User: How does a nanobody grip a largely helical surface where greasy side chains lie among charged ones? The target is a bacterial Smr domain-containing protein.

Target sequence: MADEPVDLPIDGVLDLHQFMPKEAIAVVEAYLDECQRAGIKVVRIIHGKGKGVMRERVHGYLKRHPEVIGYSLGGAVGGWGATVVRLR

Starting nanobody, numbered sequentially along the chain: QVQLQESGGGLVQPGGSLRLSCAASGFTISDYSMSWVRQAPGEGREWVSSINGYRGSIFYADSVKGRFTIARDNVKNTLYLLMDSLKSDDTAVYYCARFDFREFKISWGQGTQVTVSS

Computed backbone of the complex, before any changes:
């Protein structure tokens, strides 16, 4: 893609490893809501590398989130075990 | 000081109902993500339901969807779990939990036992 995201400063970090997998979407929603209230625009969500089940669940949620401008795997730090999210 | 006190557990027949309460002190429950988590004997903890603070969005595990209802009373600063159509698989200790996203810390209550006898 000609307009792939440039590495942006990370304003917030959420590590999903500390949460139960089935609660991950509830946790992501709550954290992004807090980020929007705090004016945090770039968020790194650490979901792990594994079989990609958690990554796919998180990405499915992000696709339907009205305030998410975009998201991409990895970045300079954390690699593909994390997703960088840009909020409106 | 953050404290969470669960109550309302007990022995109930399959198909029965219970209401669990979690009285919170030291913080305002509507400012935080609040959850119910259960642990059956010999098993790990299982997330049951959450209500997210500011927006009030509600989430359920598939295993309880349609049978359990999470609610909060912001005047009493109390979280509830209304359990209907109980099954033996619901037997567990039920914990109330608060997620603090600023410190990335989970605070837990002492738990209340729910037993569904067959």
């Amino acid at each position: 893609m000609a307009d792939e995201p440039v590495d942006l400063p990370i304003d917030g970090v959420l590590d999903l490893h500390q949460f139960m997998p089935k609660e991950a979407i509830a946790v992501v929603e709550a954290y992004l809501d807090e980020c929007q209230r705090a004016g945090i625009k770039v968020v790194r969500i650490i979901h792990g590398k594994g079989k990609g089940v958690m990554r796919e669940r998180v990405h499915g949620y992000l696709k339907r989130h009205p305030e998410v401008i975009g998201y991409s795997l990895g970045g300079a730090v954390g690699g593909w075990g994390a997703t960088v999210v840009r909020l409106r | 000081q953050v404290q969470l006190q669960e109550s309302g557990g007990g022995l109930v027949q399959p198909g029965g109902s219970l209401r669990l309460s979690c009285a919170a002190s030291g913080f305002t429950i509507s400012d935080y993500s609040m959850s119910w988590v259960r642990q059956a004997p010999g098993e790990g903890r299982e997330w049951v339901s959450s209500i997210n603070g500011y927006r009030g969005s509600i989430f359920y595990a598939d295993s309880v969807k349609g049978r359990f209802t999470i609610a909060r009373d912001n005047v009493k600063n109390t979280l509830y779990l209304l359990m209907d159509s109980l099954k033996s698989d619901d037997t567990a200790v039920y914990y109330c939990a608060r997620f603090d996203f600023r410190e990335f810390k989970i605070s837990w209550g002492q738990g209340t036992q729910v037993t569904v006898s067959s």

Expert: It has to cover nonpolar surface without burying charges that lack partners. Every structure and binding change here is a computational prediction, not an observation. Each design is compared with the parent, the best one so far.

User: The binder's Arg55, in CDR2, forms a salt bridge with target Asp33. Would Arg55Tyr hurt binding?

Expert: Yes, it's predicted to hurt. No reliable binding arrangement emerges, but neutral tyrosine cannot keep the charge pairing, which probably matters.

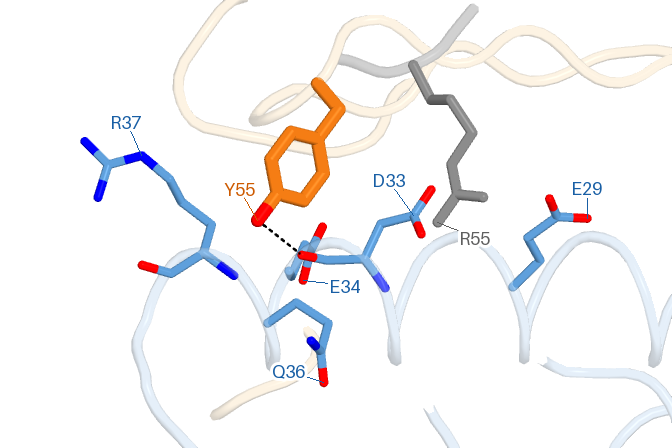
Arg55Tyr, with the old side chain gray, the new one orange and target residues, including Asp33 and Arg37, blue. The close-ups each come from a single predicted structure, whose polar contacts are dashed; the discussion ignores those that don't recur across predictions.

User: Ser35 in CDR1 has no steady target contact. With Ser35His, would binding suffer?

Expert: Yes, predicted binding suffers. The new contacts are uncertain; perhaps the ring needs more room than serine does.

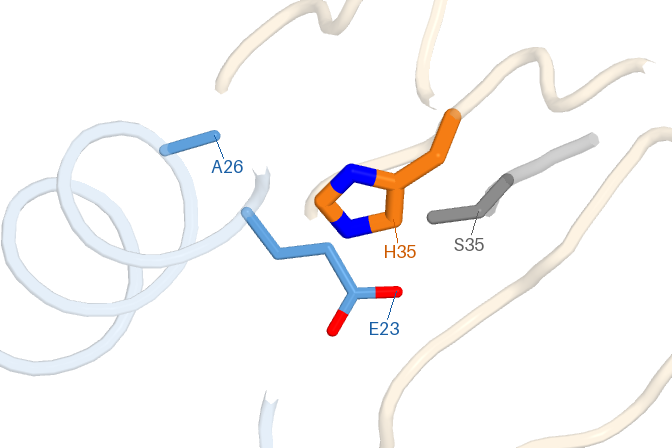
Ser35His with target Glu23 and Ala26.

User: Phe59 in CDR2 rests against target Ile25, Ala26 and Glu29. Would you expect Phe59Arg to help?

Expert: No, it should hinder engagement. The binder cannot be placed confidently, but arginine plausibly covers this helix less well than a nonpolar ring.

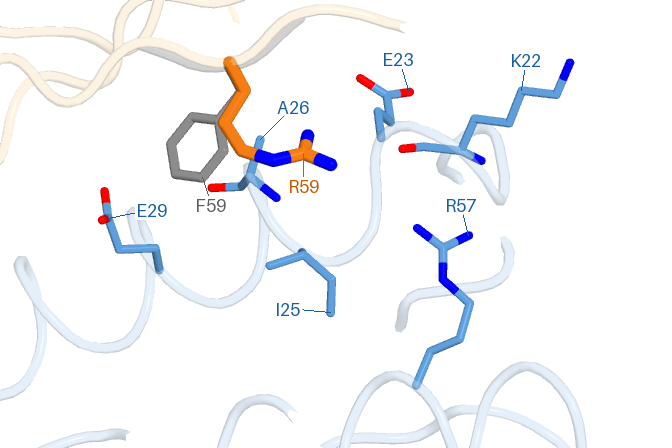
Phe59Arg laid onto the parent's pose, with target Ile25, Ala26 and Glu29.

User: Tyr54 in CDR2 lies against target Arg37. Does Tyr54His change the binder's hold?

Expert: Yes, it's predicted to loosen. The geometry is unresolved, though the smaller ring may offer the arginine less surface.

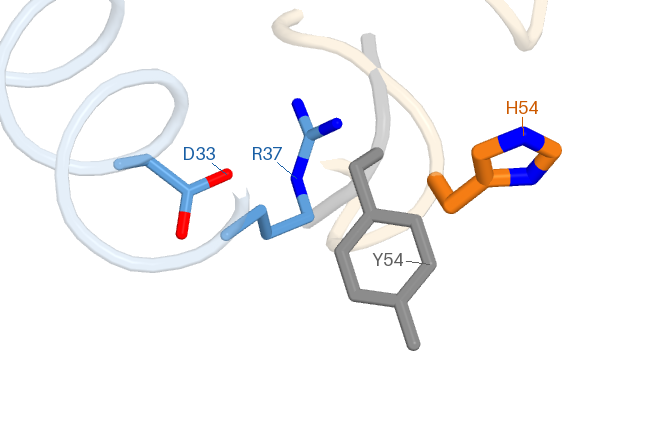
Tyr54His with target Asp33 and Arg37.

User: Back at the binder's Phe59, over target Ile25, Ala26 and Glu29, does Phe59Tyr improve or spoil binding?

Expert: It's expected to spoil it, with no dependable structure to inspect. Since arginine also does worse, this position may dislike added polarity, even on a ring.

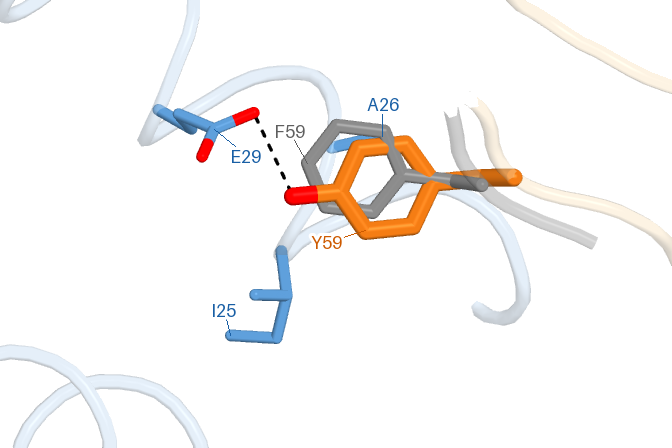
Phe59Tyr with target Ile25, Ala26 and Glu29.

User: Ile106 in CDR3 only grazes target Phe19. Is Ile106Trp a gain or a loss?

Expert: A predicted gain, and this design becomes the parent. Tryptophan lies against target Phe19 and Glu23, although the binder's Phe104 loses contact with target Leu14. The broad indole probably reaches surface that isoleucine cannot.

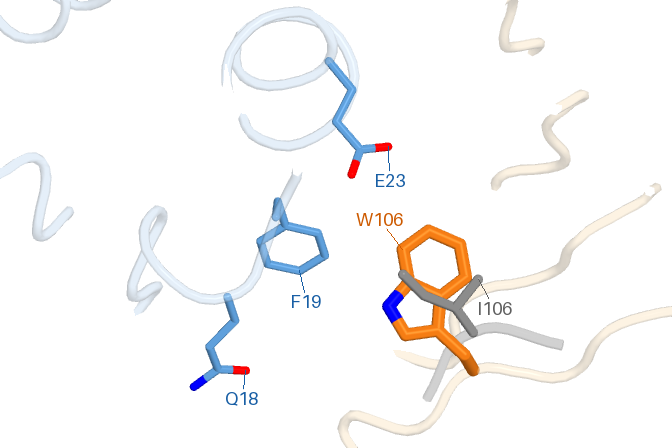
Ile106Trp with target Gln18, Phe19 and Glu23.

User: Phe101 in CDR3 now touches target Leu14, Val27, Ala30, Tyr31 and Glu34. Would Phe101Met hurt?

Expert: Yes, it's predicted to hurt badly. Its contacts are uncertain, but a flexible chain may fill this mostly nonpolar patch less well than a flat ring.

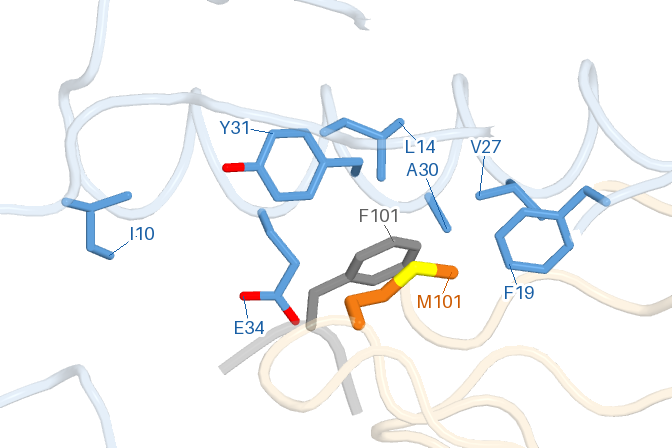
Phe101Met with target Leu14, Val27, Ala30 and Tyr31.

User: If Phe101Val replaces that same ring, would binding suffer?

Expert: Yes, modelled binding suffers greatly, and no clear arrangement emerges. Both replacements are hydrophobic, so phenylalanine's size and shape seem to matter beyond greasiness.

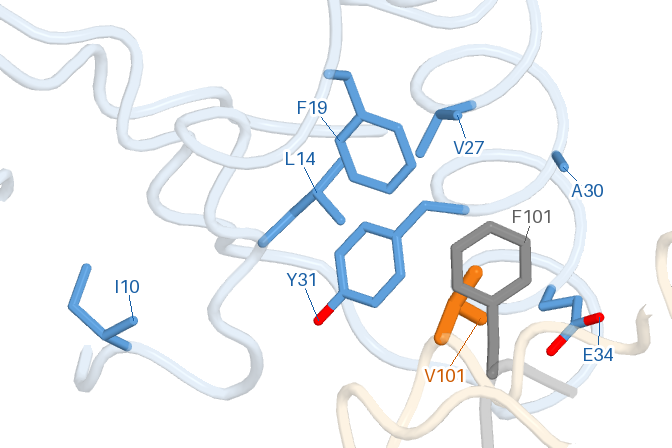
Phe101Val with target Leu14, Val27, Ala30 and Tyr31.

User: Ser50 in CDR2 just brushes target Ala26. Would you expect Ser50Trp to help?

Expert: No, I'd expect it to hinder engagement severely. The placement is unreliable, but there may be no room for an indole against the helix.

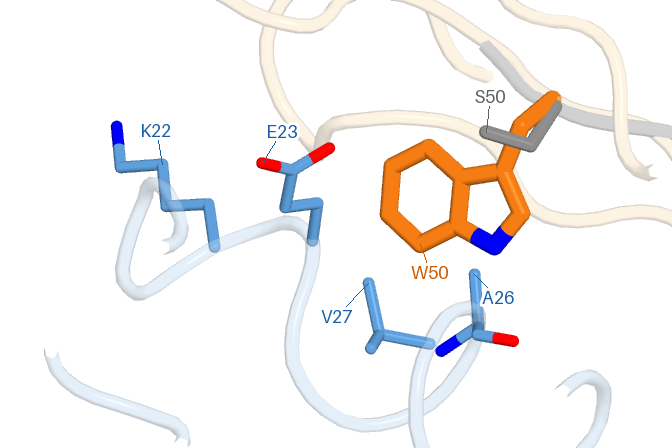
Ser50Trp laid onto the parent's pose, with target Lys22, Glu23 and Ala26.

User: Arg102 in CDR3 makes no consistent target contact. Does Arg102Asp hold on any differently?

Expert: Yes, its predicted hold is far weaker, with no settled complex. The parent's contacts don't explain this; possibly the reversed charge is repelled by the target's acidic residues.

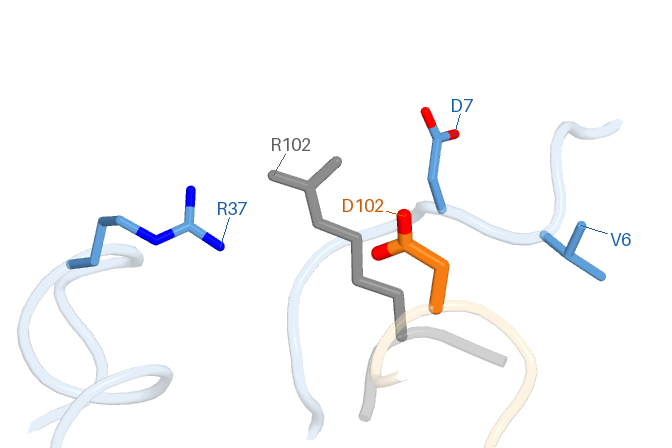
Arg102Asp laid onto the parent's pose, with target Val6, Asp7 and Arg37.

User: Phe99 in CDR3 presses against target Phe19. Does Phe99Gly improve or spoil binding?

Expert: It's predicted to spoil it. The resulting structure is doubtful, but glycine removes the contacting side chain and may also loosen the loop.

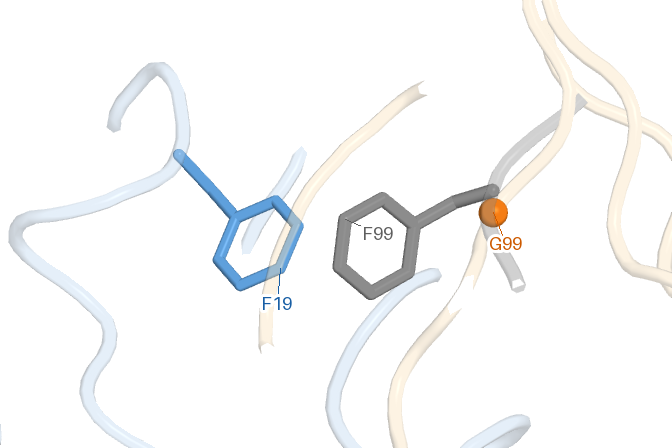
Phe99Gly with target Phe19.

User: Asn52 in CDR2 hydrogen-bonds to the target's Glu29 and Ala26 backbone, and touches its Ala30. Is Asn52Arg a gain or a loss?

Expert: A large predicted loss, without a trustworthy pose. Arginine is probably too long to reproduce those close hydrogen bonds, despite the acid nearby.

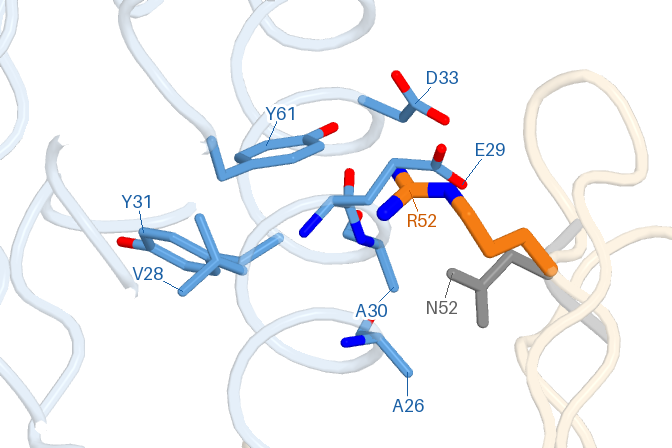
Asn52Arg laid onto the parent's pose, with target Ala26, Glu29 and Ala30.

User: Returning to the binder's Phe99, against target Phe19, would Phe99Met hurt?

Expert: No, it's predicted to have no real effect, so the parent stays. Methionine still touches target Phe19. The binder's Tyr54, Arg55 and Phe104 gain contacts with target Asp33, Glu29 and Phe19 respectively, while its Asn52 loses the backbone hydrogen bond. Given the glycine result, position 99 seems to need nonpolar bulk, aromatic or not.

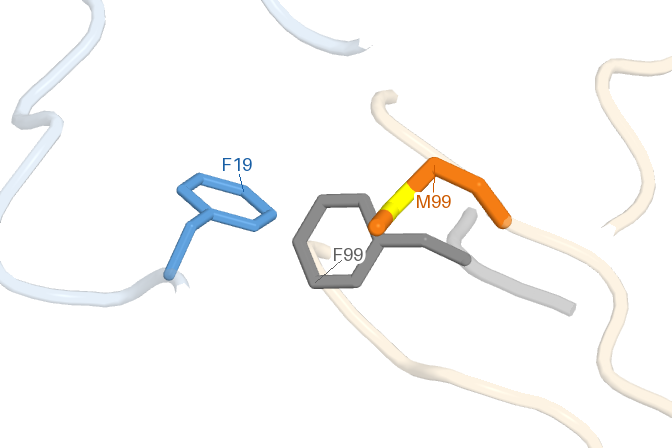
Phe99Met with target Phe19.

User: The parent's Arg102 still lacks a steady partner. With Arg102Gln, would binding suffer?

Expert: Yes, computed binding suffers, and no reliable contacts explain why. Removing the charge costs less than reversing it, which fits an attraction to the acidic target.

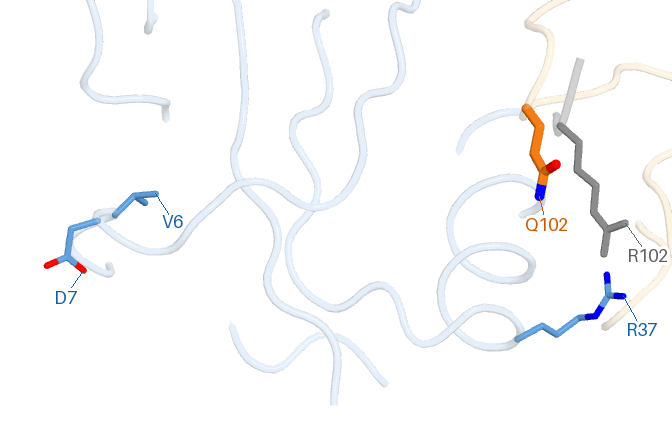
Arg102Gln with target Val6, Asp7 and Arg37.

User: Would you expect Ser50Leu to help, where the binder's serine skims target Ala26?

Expert: No, it's predicted to hinder engagement greatly. The fit is undetermined, but even leucine may be too bulky.

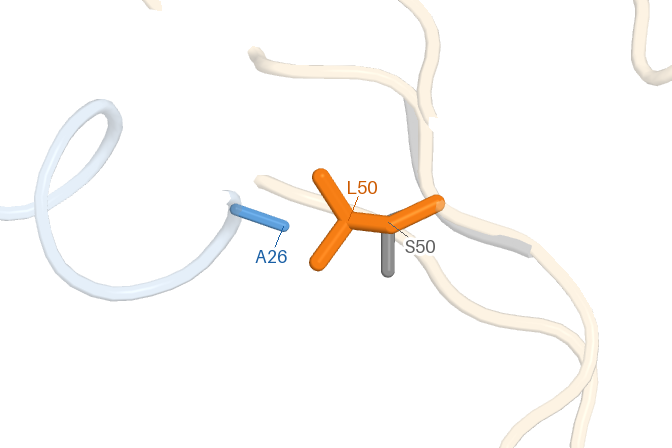
Ser50Leu laid onto the parent's pose, with target Ala26.

User: At that same light contact, does Ser50Asp change the hold?

Expert: Yes, the modelled hold is far weaker, again without a clear placement. Aspartate may bury an unpaired charge. All three replacements are larger than serine, suggesting tight space.

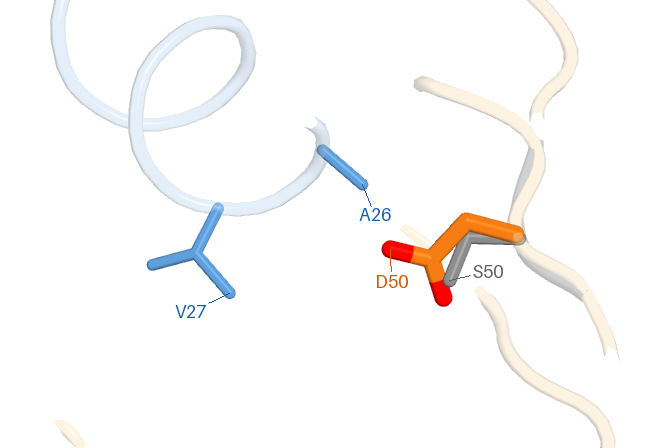
Ser50Asp laid onto the parent's pose, with target Ala26 and Val27.

User: Ser33 in CDR1 scarcely reaches target Ala30. Does Ser33Tyr improve or spoil binding?

Expert: It's predicted to improve it greatly, and joins Trp106 in the new parent. Tyrosine lies across target Glu23, Ala26, Val27 and Ala30 and hydrogen-bonds to that glutamate. The binder's Ser35 also gains a hydrogen bond to target Glu23, and framework Arg45 meets target Met20, though binder Asn52 loses its bond to the target's Ala26 backbone. The small alanines probably leave room for a ring whose hydroxyl can reach the acid.

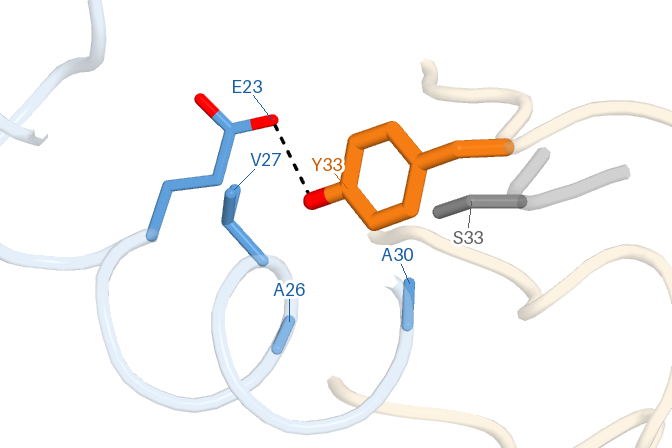
Ser33Tyr with target Glu23, Ala26, Val27 and Ala30.

User: The binder's Asn52 still hydrogen-bonds to target Glu29 and touches target Ala30. Is Asn52Tyr a gain or a loss?

Expert: A large predicted loss. Tyrosine contacts target Ala30, Asp33 and Glu34, hydrogen-bonding to the last, and binder Trp47 reaches target Ala26. But binder Tyr33 leaves that alanine, and target Glu29 loses its hydrogen bonds from both binder position 52 and Ser57. As with arginine, a larger residue seems to disrupt a compact polar network.

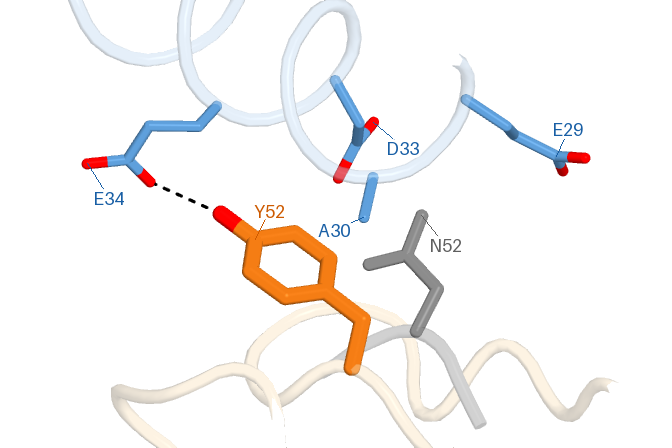
Asn52Tyr with target Glu29, Ala30, Asp33 and Glu34.

User: Which design is best overall?

Expert: The one carrying Ile106Trp and Ser33Tyr. It is predicted to bind far better than the start, with moderate confidence in its interface.

Its sequence: QVQLQESGGGLVQPGGSLRLSCAASGFTISDYYMSWVRQAPGEGREWVSSINGYRGSIFYADSVKGRFTIARDNVKNTLYLLMDSLKSDDTAVYYCARFDFREFKWSWGQGTQVTVSS

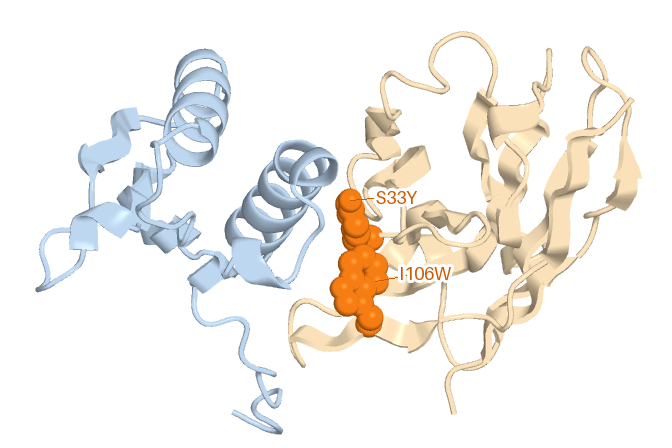
The final complex, with the target pale blue, the binder pale orange and the substituted Tyr33 and Trp106 as orange spheres.

User: What does this target want from a binder?

Expert: The predictions favor aromatic side chains over its nonpolar surface: binder Tyr33 along the helix from target Glu23 to Ala30, binder Phe101 against target Val27 and Tyr31, and binder Phe59 over target Ala26. Target Phe19 is covered by the binder's Trp106 and position 99, where phenylalanine or methionine serves. Framework Val37, Arg45 and Trp47 meet target Met20, though no substitution tests them.

They also favor partners for the target's acids: binder Tyr33 and Ser35 for Glu23, binder Asn52 and Ser57 for Glu29, and binder Arg55 for Asp33. In the final model, binder Arg102 pairs with target Glu34 and touches target Leu8 and Ile10.

On the binder, the predictions argue against enlarging Ser35, Ser50 or Asn52, shrinking Tyr54 or Phe101, stripping position 99 to glycine, adding polarity at 59, or removing the positive charge at 55 or 102.